Biochemist: How does a small helical protein cover a greasy patch with acidic residues around its rim? It has to shield the hydrocarbon from water while leaving the carboxylates solvated or paired. That is the problem at this site on sensory transduction protein regX3, from Alphaproteobacteria.

The target sequence is: MIVHIVEDDRAVADALYIVLGELGYLPTVYSDGETFLAEATVSAKDIVLLDLGLPGMSGVDVAHQLNSRASAPRIIAISGKTRAGLNRHLRDLPDMPLLRKPLSMEALAEAVA

The starting minibinder, 69 residues long, is: PSPMEELDEAADKYLKGEIKAAPFLKKAVDLVKKEGADAEEVLERTRRIMREYGRDPKRTIGILKFWLY

A model of the two together, with the target as the first chain:
Amino acid sequence: MIVHIVEDDRAVADALYIVLGELGYLPTVYSDGETFLAEATVSAKDIVLLDLGLPGMSGVDVAHQLNSRASAPRIIAISGKTRAGLNRHLRDLPDMPLLRKPLSMEALAEAVA
Amino acid sequence: PSPMEELDEAADKYLKGEIKAAPFLKKAVDLVKKEGADAEEVLERTRRIMREYGRDPKRTIGILKFWLY
């Protein structure tokens, strides 16, 4: 199962990549939302692990575009903000799991299961 | 063994290829979060061990910092 990691911070991307690989997923990394949307082949069975704090095109915009597809993938958001702090920007999106920073390896494993 | 001896053993196994990166990283993080080891001491000791093996620690230290802080 492919997990698309959309994350601009290299240390964070590496940390997620290693743990997801150990859990048996096939992780890929994109450093910005524009490149991800232009280049990734995302099937409905895939998981998108999405940093909402991306520079440039926001993670919320990426989530909107993914959810506009006929067969949207599972989206798991990562943020340093609470859902309440993001609620205005998230109100038109389906409820999606939110992993708040700092997160644990156990929380990541549970979210992707 | 002490937390630092446990770290040395896990790092040695990882750097010899006996365990993969994720088990080593989990052990290092658990020493801090579950066993009370000092995070900066774990980071510094990991740097030293990796350098003794001729390995660049930068990527591994960045990853550990993410899970520790």
């Amino acid at each position: 199962m492919i997990v698309h990691i959309v994350e601009d911070d290299r240390a964070v991307a590496d940390a997620l990549y290693i743990v997801l690989g150990e859990l048996g997923y096939l992780p890929t990394v994109y450093s910005d939302g524009e490149t991800f949307l232009a280049e990734a082949t995302v099937s409905a069975k895939d998981i998108v692990l999405l940093d909402l704090g991306l520079p440039g095109m926001s993670g919320v915009d990426v989530a909107h575009q993914l959810n506009s597809r006929a067969s949207a993938p599972r989206i798991i958001a990562i943020s340093g903000k609470t859902r309440a702090g993001l609620n205005r920007h998230l109100r038109d999106l389906p409820d999606m799991p939110l992993l708040r920073k700092p997160l644990s390896m156990e929380a990541l494993a549970e979210a992707v299961a | 063994p002490s937390p630092m001896e446990e770290l040395d053993e896990a790092a040695d196994k990882y750097l010899k290829g006996e365990i993969k990166a994720a088990p080593f990283l989990k052990k290092a993080v658990d020493l801090v979060k579950k066993e009370g080891a000092d995070a900066e001491e774990v980071l510094e000791r990991t740097r030293r061990i990796m350098r003794e093996y001729g390995r660049d620690p930068k990527r591994t230290i960045g990853i550990l910092k993410f899970w520790l802080y």

Structural biologist: Every structure and every change in binding we discuss is computed, not measured. In the starting model, binder helices 2 and 4 lie against the target's A15, I18, V19, L103 and M105, with its acids D14, E22 and E106 nearby. We compare each candidate with the parent sequence, meaning the best design so far.

Biochemist: I need a short answer on K65R. What is its expected effect on binding?

Structural biologist: Binder K65, in helix 4, has no steady contact with the target, and the substitution is expected to have essentially no effect. Arginine keeps the charge and finds no partner either, so the parent sequence stands.

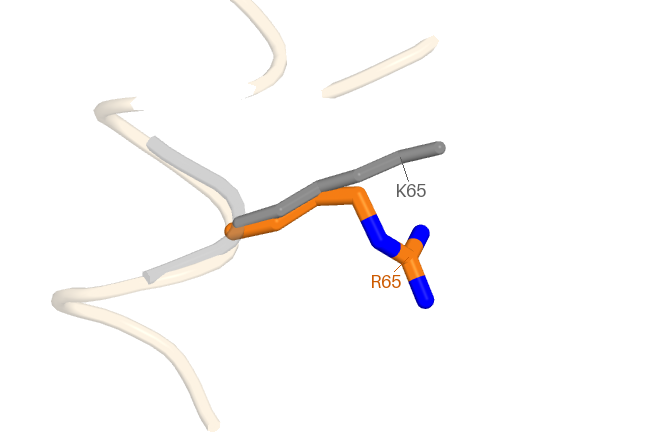
K65R, with the old side chain in gray and the new one in orange; target residues, otherwise blue, are too distant to be drawn. Only one of the repeated predictions is pictured each time, with dashes for its possible hydrogen bonds; the description keeps to bonds found in a majority of the models.

Biochemist: D12T in the binder: keep or toss?

Structural biologist: D12 sits in helix 1, with no lasting target contact. Either would do, as predicted binding is about the same, and we stay with aspartate. Threonine is also out of contact. Binder P23 stops resting against target E22, apparently at little cost.

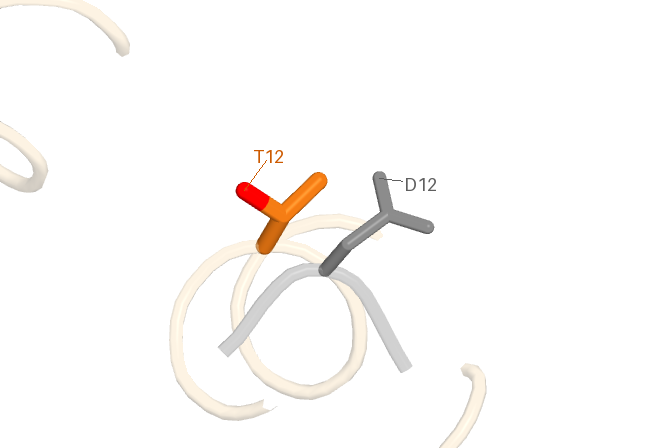
D12T, with no target residue near enough to show.

Biochemist: Suppose the parent sequence acquires L68I. Which way would binding move?

Structural biologist: Binder L68, in helix 4, has no regular partner on the target. Probably nowhere; the prediction stays flat. Isoleucine makes no steady contact itself, and although binder W67 now reaches target L108, that brings no clear benefit. Leucine stays.

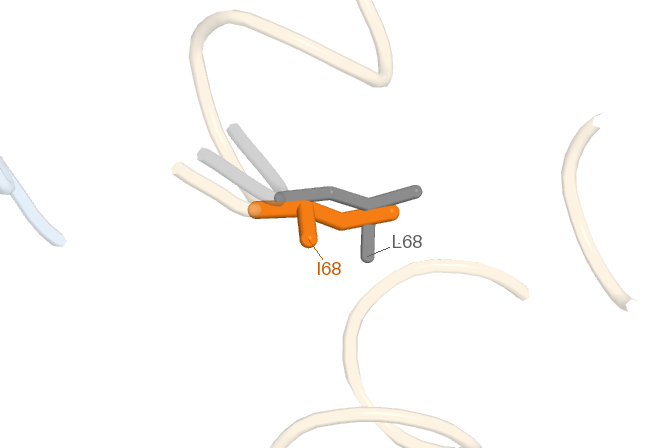
L68I, with no target residue within drawing range.

Biochemist: So if I introduce V29A/F66A/L68I, does binding go down?

Structural biologist: Binder V29, in helix 2, grazes target M105. In helix 4, F66 lies against target V12, A15 and L103, while L68 is out of contact. No, predicted binding goes up, and this becomes the parent sequence.

A29 has no steady contact, A66 retains only target V12, and I68 brushes target P102. Elsewhere, binder K20 now leans on target E22, the backbone of binder A21 hydrogen-bonds to that glutamate, and binder A22 meets target V19. The binder's P23, L25 and R59 lose their packing against the target's E22, I18 and D14, respectively. Smaller side chains may let the helices settle differently, but no single substitution can take the credit.

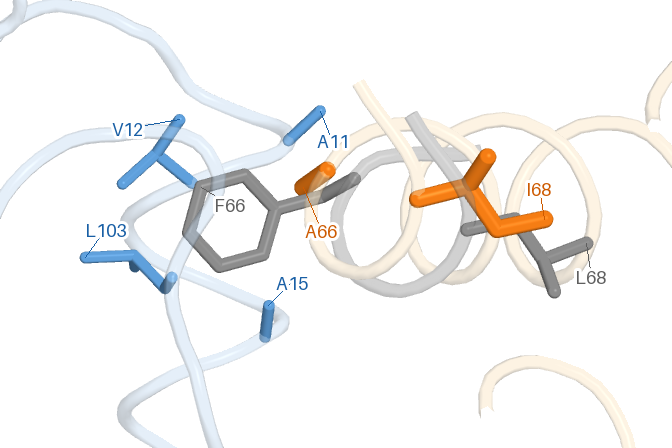
F66A and L68I, shown with target A11, V12, A15 and L103.

Biochemist: Briefly, what effect should I expect from K58E?

Structural biologist: Binder K58, in helix 4, holds no steady target contact. The substitution is expected to diminish binding greatly. The candidate cannot be placed reliably on the target, so contacts offer no explanation. Possibly the reversed charge is unwelcome near an acidic site.

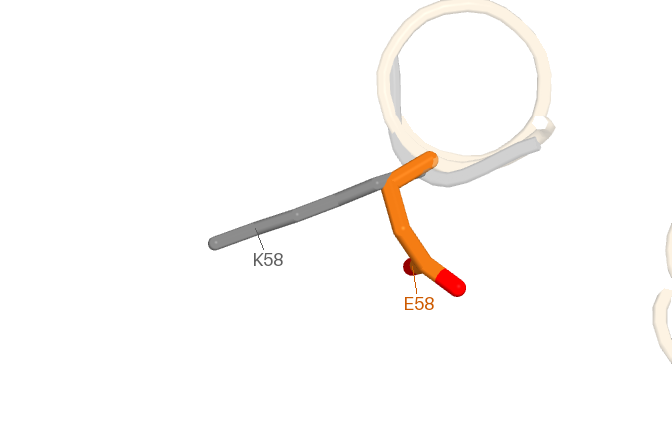
K58E, with no target residue close enough to appear.

Biochemist: Would you keep or toss A22W?

Structural biologist: Binder A22, in helix 2, nestles against target V19 and E22, and its backbone hydrogen-bonds to that glutamate. Toss; predicted binding is far worse. No convincing bound arrangement emerges. I infer that an indole is too bulky where the backbone approaches the target so closely.

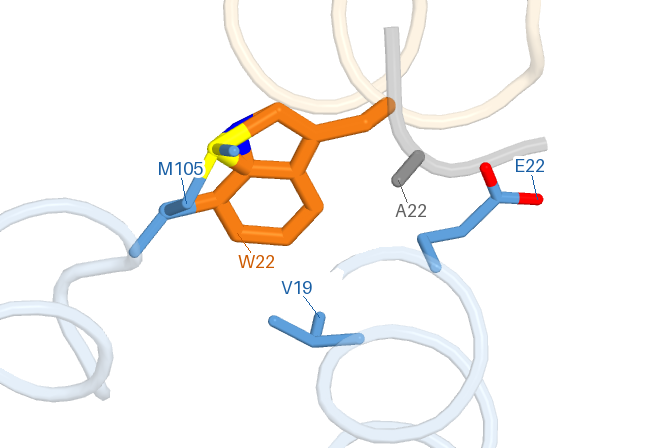
A22W beside target V19, E22 and M105.

Biochemist: If the parent sequence picked up D8S, where would binding go?

Structural biologist: Binder D8 is in helix 1, without a stable target contact. Upward, according to the prediction, so S8 is carried forward. Serine makes no steady contact either, leaving the gain unexplained by the interface. Shedding a negative charge might help, but D12T also sheds one, without benefit.

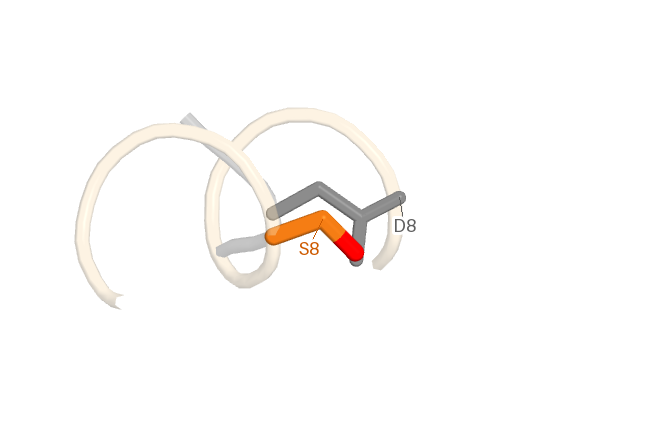
D8S, with no target residue in range.

Biochemist: If I then introduce K33I, does binding drop?

Structural biologist: Binder K33, in helix 2, donates a hydrogen bond to the backbone of target L103. Yes, predicted binding drops sharply. The model finds no dependable placement for this candidate. Isoleucine's side chain cannot make that bond, which is a plausible cause.

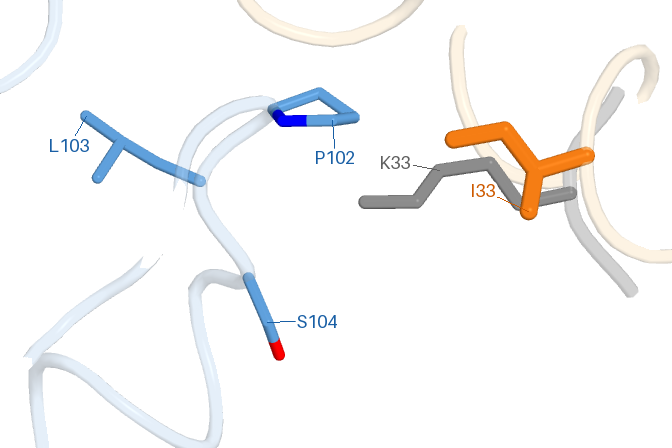
K33I with target P102, L103 and S104.

Biochemist: What is the expected effect of A21I?

Structural biologist: Binder A21, in helix 2, engages target E22 through a backbone hydrogen bond. The substitution is expected to diminish binding. Isoleucine preserves the bond and adds packing against target I18, so the contacts do not account for the loss. An added hydrophobic contact need not improve the overall fit.

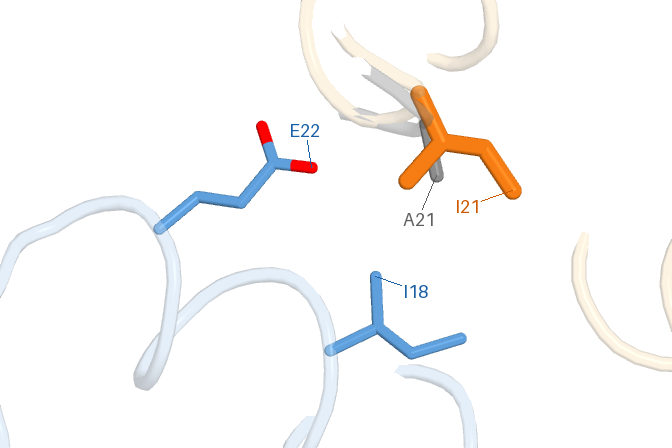
A21I alongside target I18 and E22.

Biochemist: And K33F, keep or toss?

Structural biologist: This again replaces the lysine that bonds to the backbone of target L103. Toss; modelled binding worsens greatly. The ring rests against target P102, but the hydrogen bond is gone. With both hydrophobic replacements faring so poorly, lysine's polar, charged tip is probably what matters.

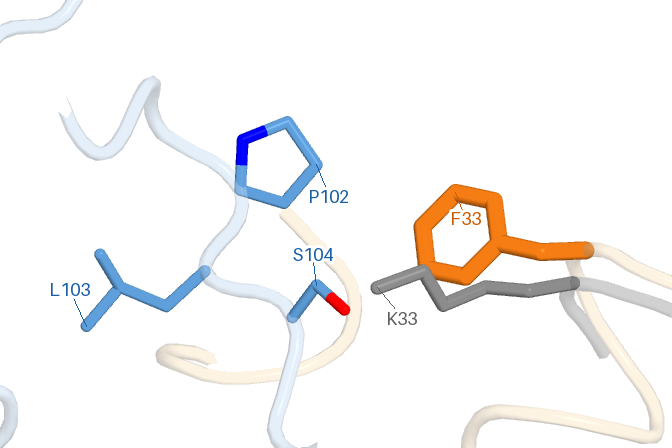
K33F with target P102, L103 and S104.

Biochemist: Imagine the parent sequence with L25H. Which direction does binding take?

Structural biologist: Binder L25, in helix 2, only skims target I18 and M105. Upward, the prediction says, and H25 joins the parent sequence. Histidine sits more fully against I18. Its flat, partly polar ring may cover that side chain while tolerating water at the edge of the patch.

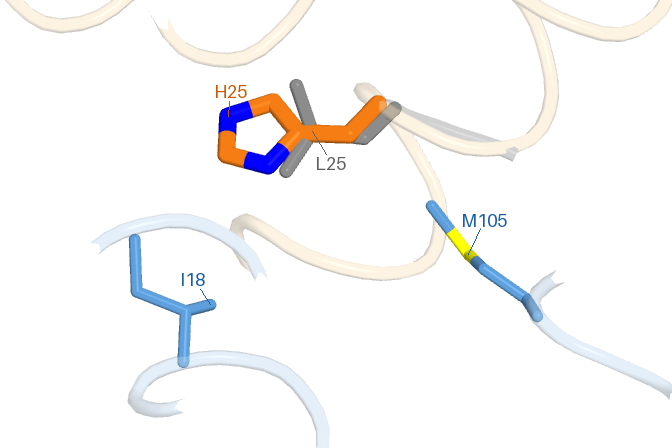
L25H next to target I18 and M105.

Biochemist: Does binding fall if I put in G62L?

Structural biologist: Binder G62, in helix 4, makes glancing contact with target A11. No, predicted binding holds steady. Leucine also only grazes A11, so its extra atoms seem to bury little. We retain glycine.

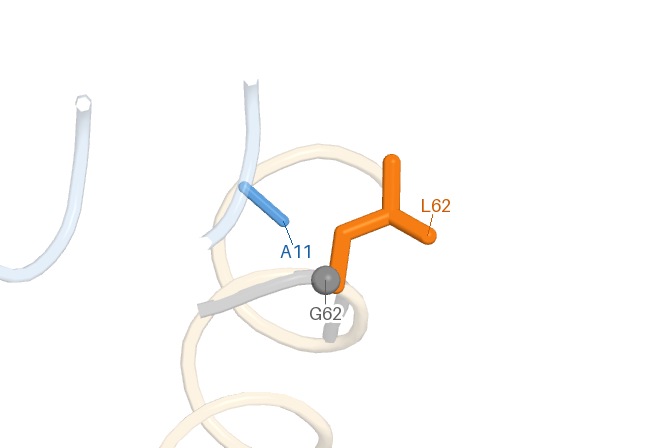
G62L near target A11.

Biochemist: What should K34R do?

Structural biologist: Binder K34, in helix 2, forms a salt bridge with target E106. No appreciable effect is expected. Arginine makes the same bridge, suggesting that either cation serves, and the parent sequence is unchanged.

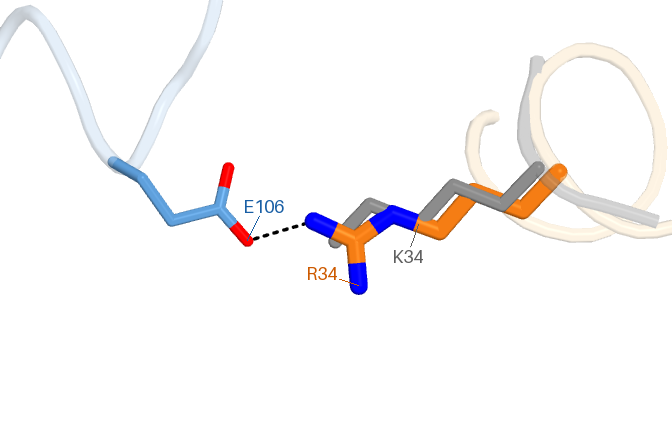
K34R with target E106.

Biochemist: Is K20F one to keep or to toss?

Structural biologist: Binder K20, in the loop before helix 2, lies along target E22. Toss; computed binding is much worse, and the bound position becomes uncertain. Lysine offers a flexible chain and a positive charge beside that acid, and losing those may be the trouble.

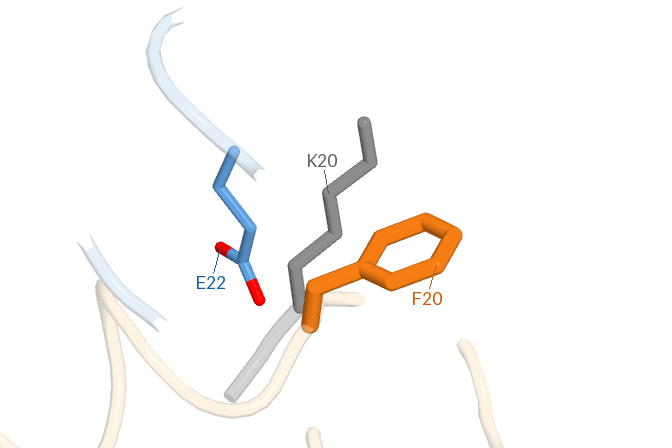
K20F laid onto the parent sequence's pose, with target E22.

Biochemist: Were the parent sequence to gain A66M, which way would binding move?

Structural biologist: Binder A66, in helix 4, now sits against target A11 and V12. Downward, in the prediction. Methionine keeps V12, loses A11 and reaches target L103, as the original phenylalanine does. This fits the idea that a small residue here lets the helix seat better.

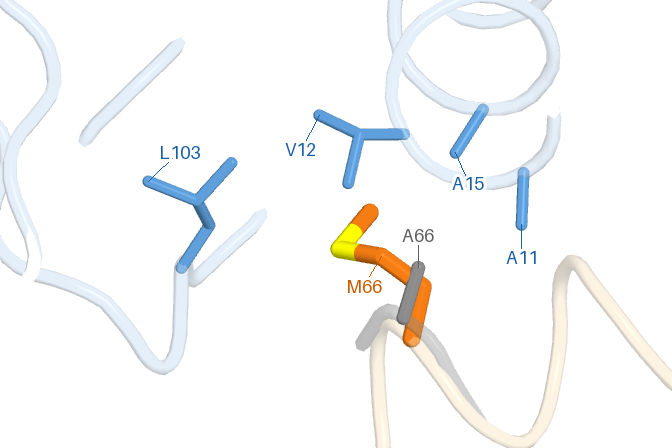
A66M among target A11, V12, A15 and L103.

Biochemist: So if I introduce A22Y/A29V/K65E, does binding go down?

Structural biologist: Binder A22 touches target V19 and E22 and makes its backbone hydrogen bond to the latter, while binder A29 and K65 have no steady partners. Yes, predicted binding drops. Y22 retains the packing but loses the hydrogen bond, V29 meets target M105, and E65 remains out of contact. Target E22 also loses its contact with binder K20 and its bond to binder A21. Bulk at binder position 22 is a reasonable suspect given A22W, but the three effects cannot be separated.

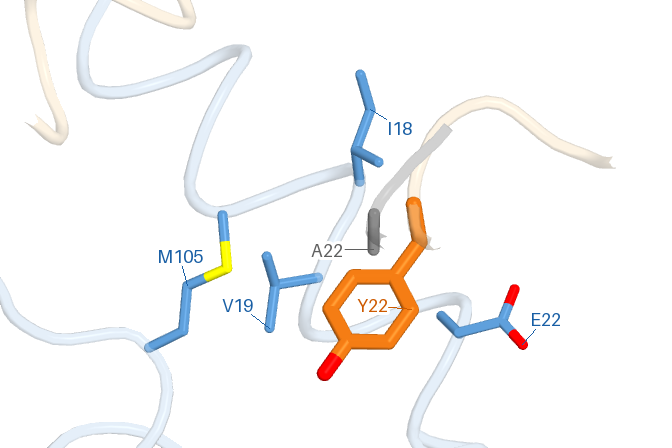
A22Y with target I18, V19, E22 and M105.

Biochemist: Which design comes out best overall?

Structural biologist: The one carrying D8S/L25H/V29A/F66A/L68I, which has a confidently modelled interface and is predicted to bind far better than the starting design.

Its sequence is: PSPMEELSEAADKYLKGEIKAAPFHKKAADLVKKEGADAEEVLERTRRIMREYGRDPKRTIGILKAWIY

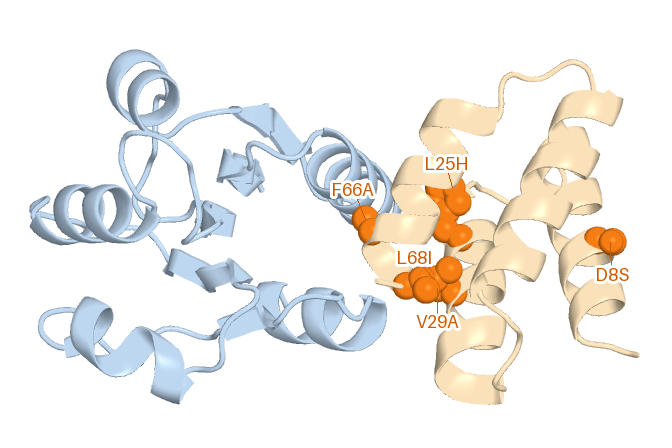
The whole final complex, with the target in pale blue, the binder in pale orange and the side chains that differ from the start as orange spheres.

Biochemist: What, then, does this target want from a binder?

Structural biologist: The predictions favor a closely seated hydrophobic center with polar anchors around it. Binder W67 covers target A15, V19, L103, S104 and M105, and binder I63 lies against target D14 and A15. Binder R59 pairs with target D14, while binder K26 and K34 pair with target E106. Of those positions only 34 is varied, and it accepts lysine or arginine.

Elsewhere on the binder, the predictions favor lysine at 20 and alanines at 21 and 22, whose backbones bond to target E22. They also favor histidine at 25 against target I18, lysine at 33 for the backbone of target L103, and alanine at 66 against target A11 and V12. They disfavor bulk at binder positions 21, 22 and 66, hydrophobic replacements for the lysines at 20 and 33, and glutamate at 58.